A tryptophan, its broad aromatic ring carried on a helix near the end of the chain, is the landmark of this site. The target is a response regulator, or one domain of it, from a candidate division NC10 bacterium.

Target sequence: MTTRSRLILVVEDESGLRELIANILLLDHHEVDTVHDGAEALYRIEQRSYDLIISDLQMPNLDGPGLYAALRKRFGEALPRVIFVTGHADADRFVPFLAETGDPVLTKPFSVEDLRTLVQWVLET

The binder is a nanobody, starting from: QVQLVESGGGLVQAGGSLRLSCAASGSILFFASMGWYRQAPGKQRELVAVIIGLSITKYADSVEGRSTISSDNAKNTVYLQLSSLKPEDTAVYYCNAIRARSGRRGSPQEYWGQGTQVTVSS

Predicted starting complex, target first:
């Protein structure tokens, strides 16, 4: 067990993007779990303590806002670090949610460098 | 500590266009949102436009269709392009930024610029 390894959960319903995000994080020597919706994410969060959750907003079964609400209910002010990843297609639908939470947001398409920079910033604080 | 510096205001004729700039002292990648508000004399400060995640935009009804908010990450700058300007657009325009929450206990932090005057003559 290394004290510098970070455990990250990637919640993304599109398999290609999910694998891409995971591979980028593995290159930075993080430990990564992946799931494809918010319901699976909640199950994993019961099993492991994540340093960061990277979550899509539009997902089947439990979307990003639904997942976030569950995290806040369970953890209160101590909720895990979160980065939201979203596309343009449903941007208006999520604007009120994103404005209220104040969590970091990365929009698709995003560069590898922006993802790595944002993750590093979030984890180092 | 984040500083926001607005520029690009001034006097413009009705029907004209103007581009406002807001330069941040640090990387804008770390903001949850940035935006523009305006305040006319004797009125409340009101939202003009907001950009979330450097890409998701929303506009006040009064400027929809004649304004564009955008960002340049390399320059740590957010822009507001206003066109078809009207005398009622006369106001002090303020840049606003919400620095994203980063730690388990962090809270978003709000920052404001000093404002830049836009005056639209008829």
């Amino acid at each position: 067990m290394t004290t510098r390894s970070r455990l990250i959960l990637v919640v993304e319903d599109e398999s290609g993007l999910r694998e891409l995000i995971a591979n980028i994080l593995l290159l930075d020597h993080h430990e990564v779990d992946t799931v494809h919706d918010g319901a699976e994410a909640l199950y994993r969060i019961e099993q492991r303590s994540y340093d960061l959750i990277i979550s899509d907003l539009q997902m089947p079964n439990l979307d990003g806002p639904g997942l976030y609400a569950a995290l806040r209910k369970r953890f209160g002010e101590a909720l895990p670090r979160v980065i939201f990843v979203t596309g343009h297609a449903d941007a208006d639908r999520f604007v009120p949610f994103l404005a209220e939470t104040g969590d970091p947001v990365l929009t698709k398409p995003f560069s590898v460098e922006d993802l790595r920079t944002l993750v590093q910033w979030v984890l180092e604080t | 500590q984040v500083q926001l510096v607005e520029s690009g205001g001034g006097l413009v004729q009705a029907g004209g266009s103007l581009r406002l700039s807001c330069a941040a002292s640090g990387s804008i990648l770390f903001f949850a949102s940035m935006g523009w508000y305006r305040q006319a004399p004797g009125k409340q400060r009101e939202l003009v436009a907001v950009i979330i995640g450097l890409s998701i935009t929303k506009y006040a009804d009064s400027v929809e269709g004649r304004s564009t908010i955008s960002s340049d990450n390399a320059k740590n700058t957010v822009y507001l392009q206003l066109s078809s300007l009207k005398p009622e657009d006369t106001a002090v325009y303020y840049c606003n930024a919400i620095r994203a929450r980063s730690g388990r206990r962090g809270s978003p932090q709000e920052y404001w610029g000093q404002g830049t005057q836009v005056t639209v003559s008829s």

Every structure and verdict here is computed; nothing has been measured. Numbering runs sequentially along each chain, without an antibody scheme. Edits always name binder residues, and the residues they touch belong to the target. Each variant is built from and compared with the reference, the best design so far.

Q: G53D and S55D alter CDR2, where G53's backbone hydrogen-bonds to target T107, and S55 touches T107 and hydrogen-bonds to H88. Is this variant an upgrade or a downgrade?

A: A large predicted downgrade, with no reliable docking. Two carboxylates pressed toward the target's strand may be costly to strip of water.

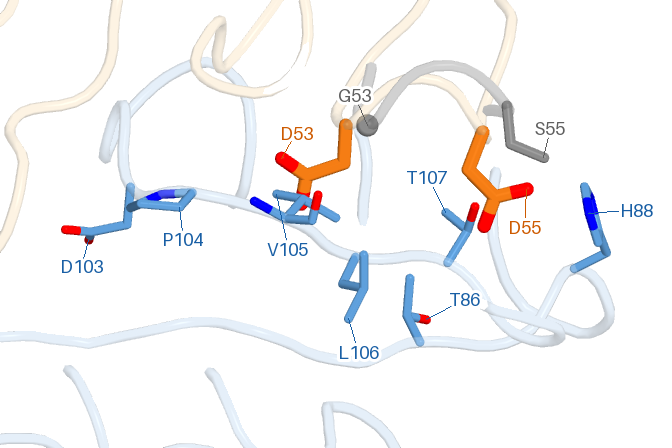
G53D and S55D, overlaid on the earlier pose near target H88 and T107, with old side chains gray, new ones orange and target residues blue. Dashes in these pictures mark polar contacts in a single prediction; the text follows the consensus of the predictions, so the two can differ.

Q: S55A removes the hydroxyl beside target H88, and R99G removes a CDR3 side chain resting on the tryptophan, W121. Does the pair favour or disfavour binding?

A: It disfavours predicted binding, and the placement becomes uncertain. Losing either the hydrogen bond or the cover over W121 could be responsible.

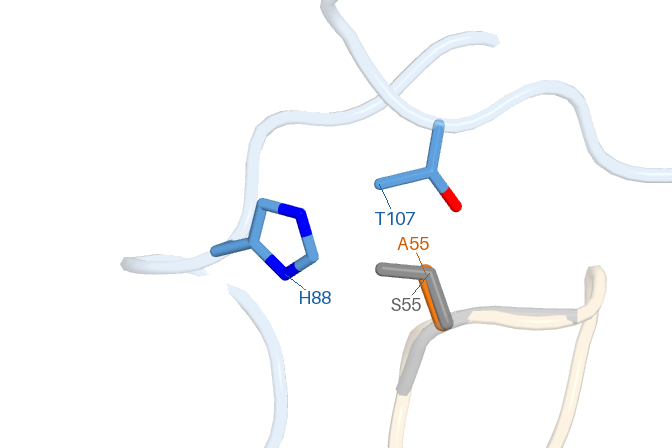
S55A beside target H88 and T107.

Q: L29S and F30V alter CDR1, where L29 meets target D114, T117 and L118, and F30 meets T117 and W121. I56Y replaces a CDR2 contact with A91 and T107. Improvement or regression?

A: A steep predicted regression, leaving no credible complex. The smaller CDR1 side chains probably uncover the helix, while tyrosine may crowd its new surroundings.

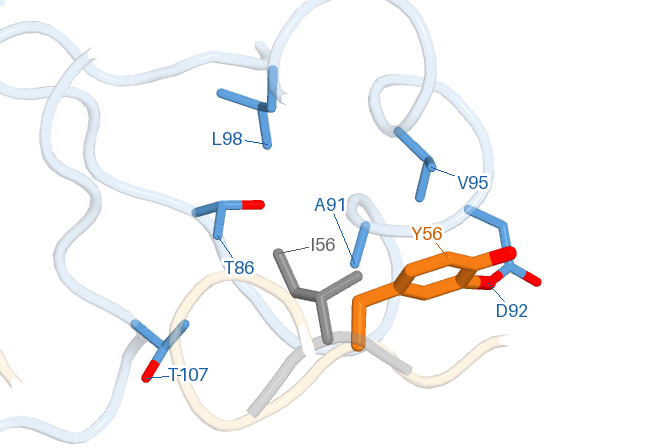
I56Y among target A91, V95 and T107.

Q: I56W enlarges that same neighbour of target A91 and T107. R101Y replaces an arginine that salt-bridges to D103 and pairs backbones with G102. Better, worse or tie?

A: Much worse, in prediction, with no settled pose. Position 56 may lack room for a ring, though the lost positive charge is another suspect.

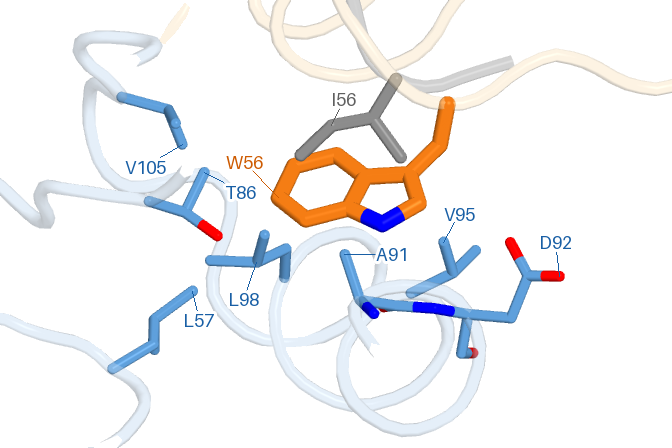
I56W near target T86, A91 and V95.

Q: F30L trades the ring lying against target T117 and W121 for leucine, and S55D replaces the serine bonded to H88. Should we count this as a downgrade, or not?

A: Yes, a predicted downgrade, and the docking is doubtful. Leucine may cover tryptophan less well than a flat ring does, or aspartate may be unwelcome at 55.

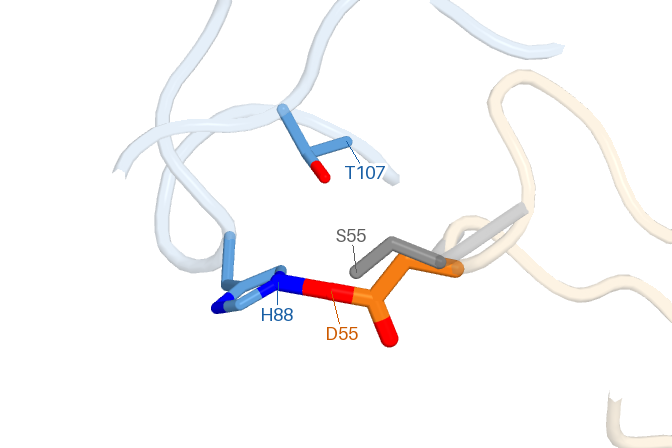
S55D next to target H88 and T107.

Q: S55N lengthens the residue beside target H88 and T107, while T57Q changes one that only grazes D92. Does this make the nanobody bind better?

A: No, predicted binding weakens. N55 touches and hydrogen-bonds to T107 and makes a backbone hydrogen bond with H88, while Q57 still only grazes D92. These reasonable-looking contacts do not explain the decline.

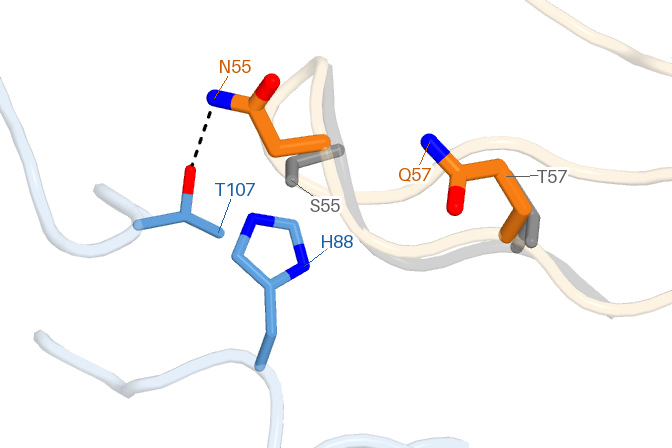
S55N and T57Q, with target H88 and T107.

Q: L29F and F30R change the pair covering target D114, T117, L118 and W121. A100F enlarges a CDR3 alanine tucked against P104 and W121. Upgrade or downgrade?

A: A severe predicted downgrade, without a trustworthy pose. A ring may not fit the alanine's niche, and arginine puts charge on a largely nonpolar contact.

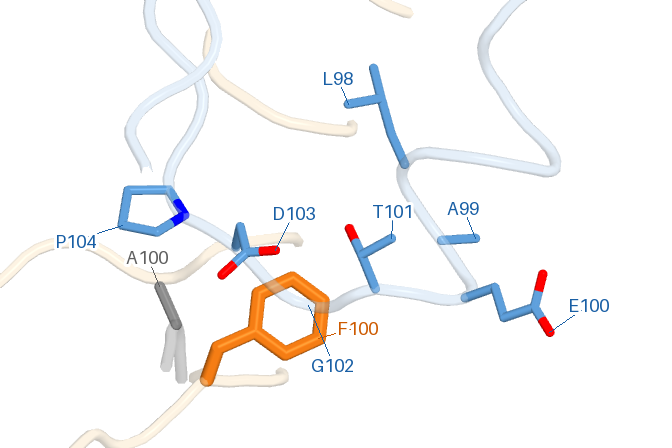
A100F, overlaid on the earlier pose near target G102, D103 and P104.

Q: S55G strips away the side chain beside target H88 and T107. S102L replaces a CDR3 serine that touches W121 and hydrogen-bonds to T125. Is binding favoured or disfavoured?

A: Favoured, in the prediction, so both edits enter the reference. L102 nestles among R81, P104, W121, V122 and T125, and G55 bonds to H88 through its backbone. Leucine plausibly fills a greasy hollow, and glycine may ease the CDR2 turn, though their shares cannot be separated. The gain comes despite R101 losing its salt bridge, L29 leaving L118, and I56 exchanging T107 for T86.

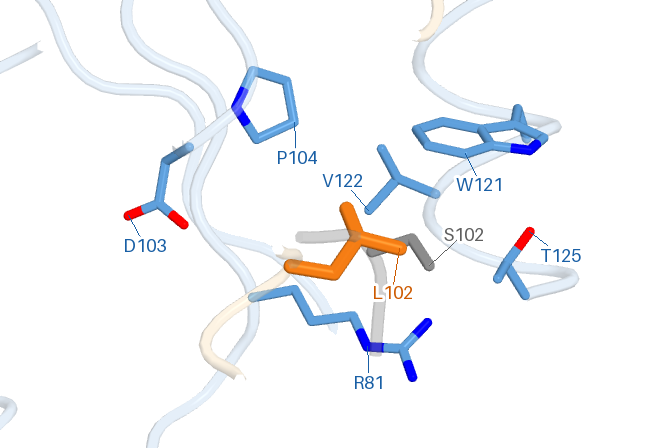
S102L among target R81, P104, W121, V122 and T125.

Q: G53E adds a side chain where the binder's backbone bonds to target T107. R99N shortens an arginine now just brushing G102 and W121. Improvement or regression over the new reference?

A: A large predicted regression, with no dependable pose. Since R99 contributes little contact, suspicion falls on glutamate crowding the strand, as aspartate may have done earlier.

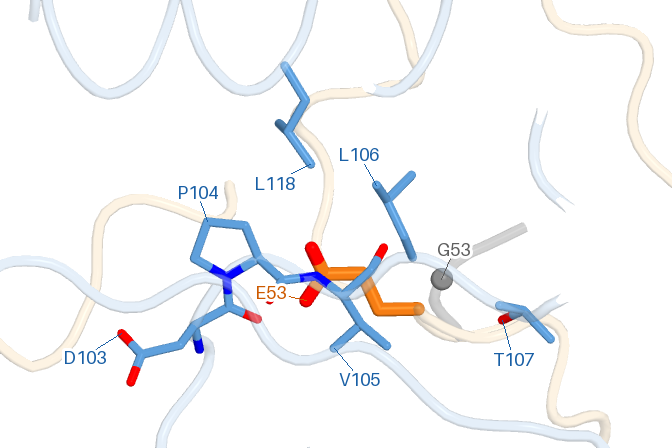
G53E, overlaid on the earlier pose along target V105, L106 and T107.

Q: F30R replaces the ring against target T117 and W121, and A100P the alanine against P104 and W121. Which tag fits: better, worse or tie?

A: Worse by a wide predicted margin, and the docking is unresolved. Both edits disturb W121's neighbours, and proline may also bend CDR3 out of shape.

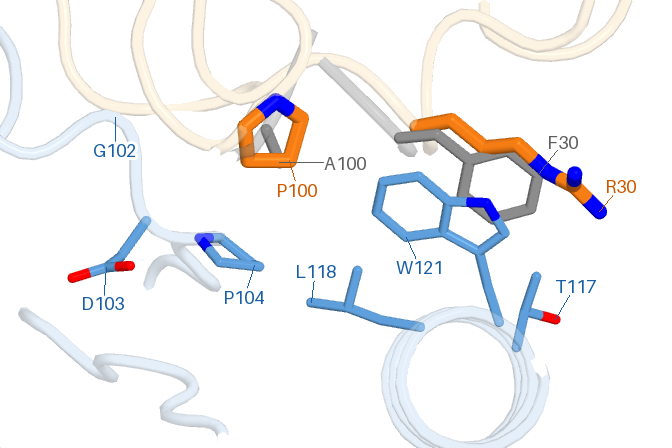
A100P and F30R around target P104, T117 and W121.

Q: L29A trims the leucine on target D114 and T117. G103S changes a CDR3 glycine whose backbone hydrogen-bonds to target D103. Is this a downgrade, or not?

A: Yes, a heavy predicted downgrade, with no convincing placement. Alanine may fall short of the helix, or the loop may need a bend that glycine adopts more easily than serine.

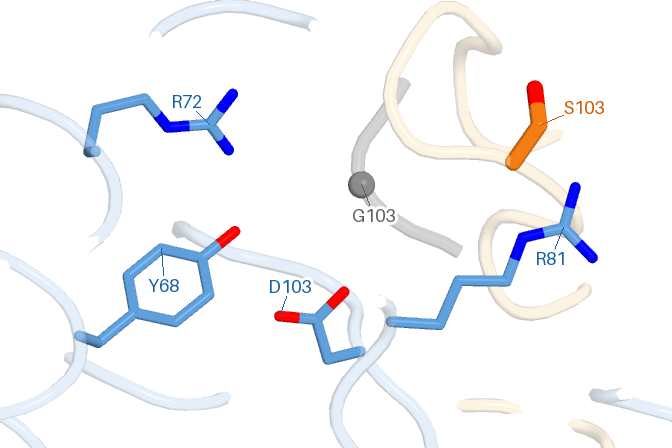
G103S, overlaid on the earlier pose near target R72, R81 and D103.

Q: M34R changes a CDR1 residue with no lasting target contact, and G55N changes the glycine whose backbone bonds to H88. Does binding get better?

A: No, predicted binding falls sharply and the pose becomes unreliable. Position 34 usually points into a nanobody's core, where arginine could disrupt the fold, but asparagine at 55 is also suspect.

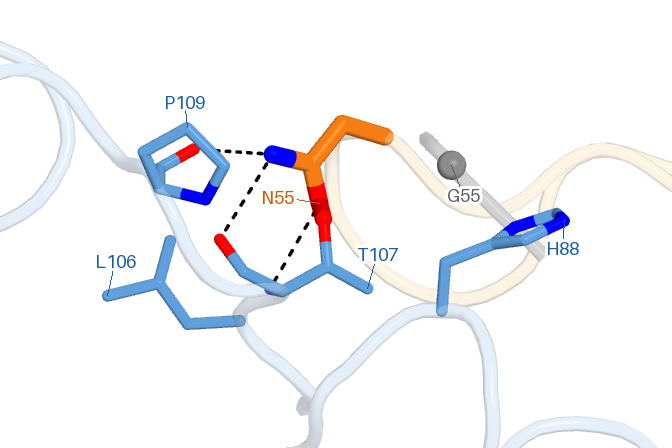
G55N near target H88, T107 and P109.

Q: L102F enlarges the leucine among target R81, P104, W121, V122 and T125. R105N replaces a CDR3 arginine touching E77 and the like-charged R72. Upgrade or downgrade?

A: A predicted downgrade. F102 keeps most of leucine's partners and pairs backbones with G102, but loses T125. N105 hydrogen-bonds to E77 and leaves R72. The loop gains other hydrogen bonds too, so perhaps the poorer coverage outweighs them.

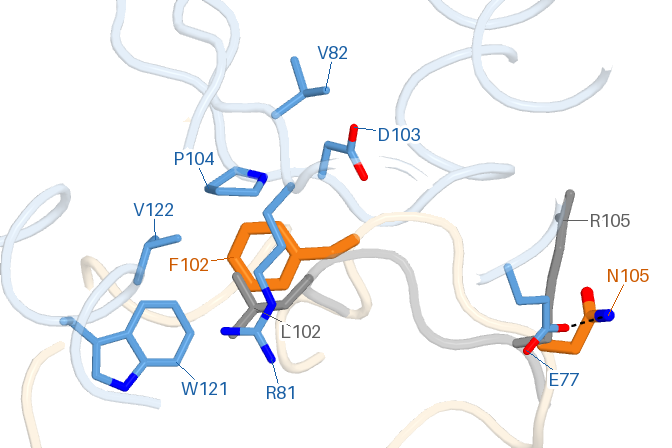
L102F and R105N with target E77, R81, P104 and W121.

Q: F30L alters the contact with target T117 and W121, while G53A and G55T replace the glycines bonded through their backbones to T107 and H88. Does the trio favour or disfavour binding?

A: It strongly disfavours predicted binding, and no clear pose emerges. CDR2 may need its glycines to approach closely, though the missing ring at 30 could also matter.

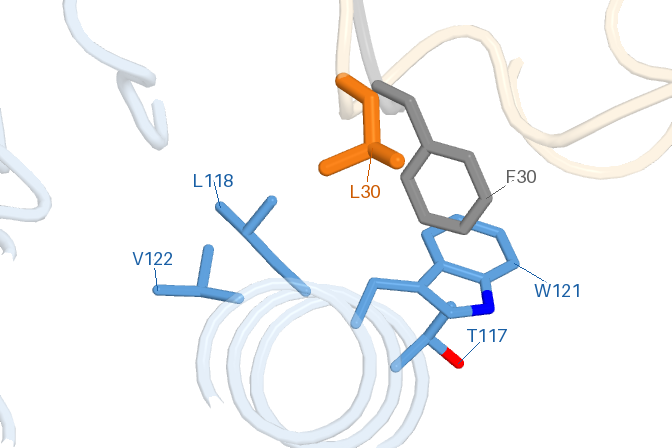
F30L facing target T117, L118 and W121.

Q: K58R swaps a CDR2 lysine resting on target V95, and I98E changes a CDR3 residue that makes no regular target contact. Improvement or regression?

A: A predicted improvement, and both edits are carried forward. R58 only skims V95 and E98 stays off the target, so their own contacts do not explain it. Binder R101 gains hydrogen bonds to the backbone of E100 and T101, hinting at an indirect adjustment of CDR3.

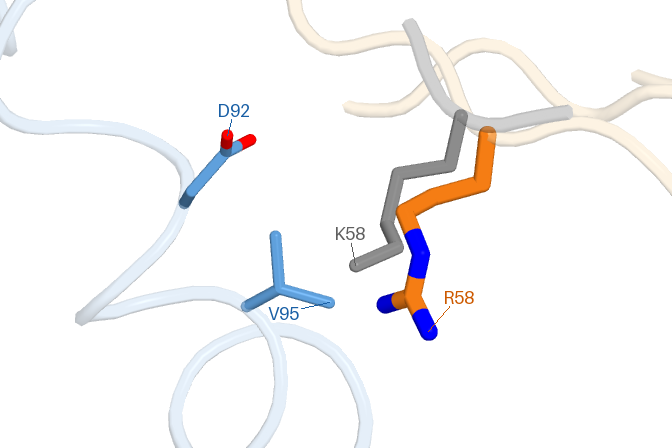
K58R beside target D92 and V95.

Q: L54N changes a CDR2 leucine grazing target T107. R104K replaces an arginine near the like-charged R81, and R105L one that touches R72 and salt-bridges to E77. Better, worse or tie?

A: Better, as predicted binding goes, and all three join the reference. N54 hydrogen-bonds to T107, K104 stays clear of the target, and L105 lies against R72 and E77, bonding to E77 through its backbone. Binder I52 also reaches V105. Less repulsion and a new polar contact plausibly outweigh the lost salt bridge, but no edit is tested alone.

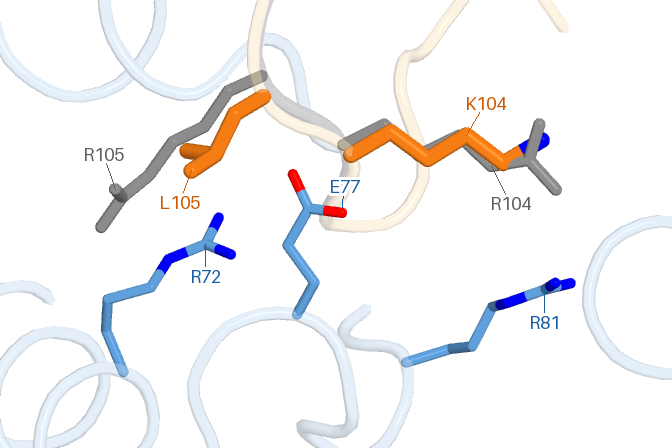
R105L and R104K near target R72, E77 and R81.

Q: F30R, A100P and L102S replace three residues touching target W121, which between them also meet T117, P104, R81, V122 and T125. Would we call this a downgrade, or not?

A: Yes, a major predicted downgrade, with no stable placement. The first two edits already fared badly together, and serine probably leaves the leucine's hollow underfilled.

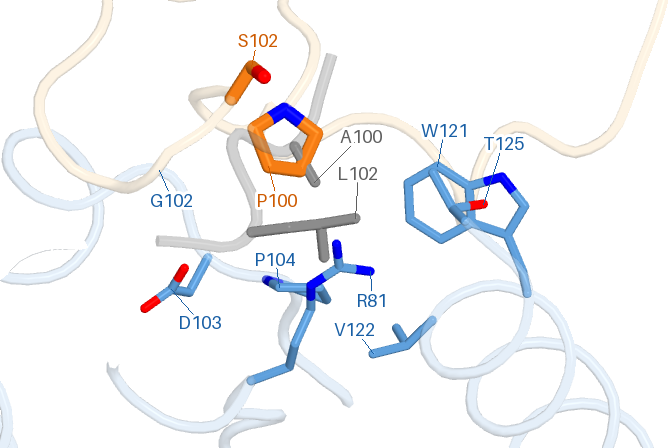
L102S and A100P, overlaid on the earlier pose near target P104, W121 and V122.

Q: L29V shortens the leucine on target D114 and T117, and G55N replaces the glycine bonded to H88. Does the nanobody bind better?

A: No, predicted binding drops a long way, although a pose survives. V29 trades T117 for L118, while N55 gives up H88 to touch T107 and hydrogen-bond to K108's backbone. These shifts may seat the two loops less well.

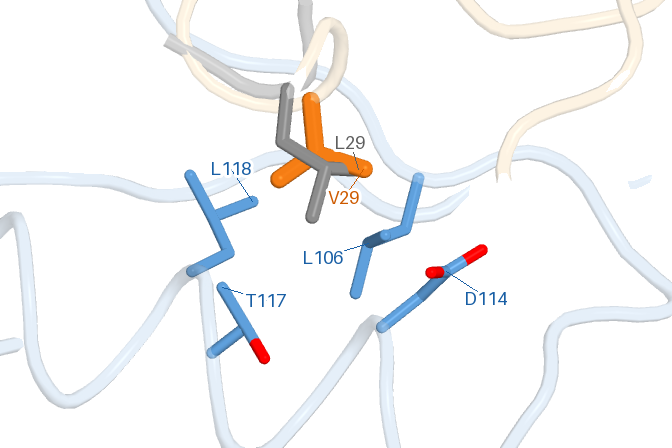
L29V against target D114, T117 and L118.

The best design carries L54N, S55G, K58R, I98E, S102L, R104K and R105L. It is predicted to bind much better than the start, with a confidently modelled interface.

Final sequence: QVQLVESGGGLVQAGGSLRLSCAASGSILFFASMGWYRQAPGKQRELVAVIIGNGITRYADSVEGRSTISSDNAKNTVYLQLSSLKPEDTAVYYCNAERARLGKLGSPQEYWGQGTQVTVSS

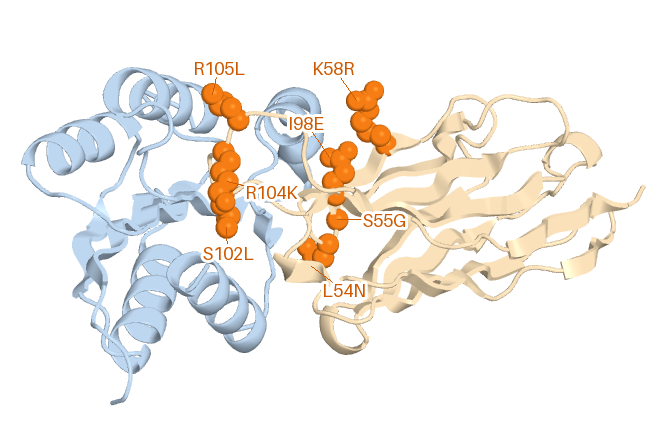
The final complex, with target pale blue, binder pale orange and side chains that differ from the start as orange spheres.

So what does this target want? The predictions favor nonpolar cover around W121: a ring at binder position 30, a small alanine at 100, and leucine at 102 reaching P104 and V122, with L29 on the helix alongside. Near target T107 and H88, they favor glycines at 53 and 55, a hydrogen-bonding asparagine at 54, and aliphatic I52 and I56 against L98, V105 and A91. In CDR3, binder R101 and G103 supply hydrogen bonds to the target's 100–103 stretch, while L105 covers R72 and E77.

They disfavor acids at 53 and 55, rings at 56 and 100, shrinking 29 or 30, and probably arginines facing the target's own. Because edits always come in groups, each preference is an inference, and extra hydrogen bonds alone do not guarantee a better predicted fit.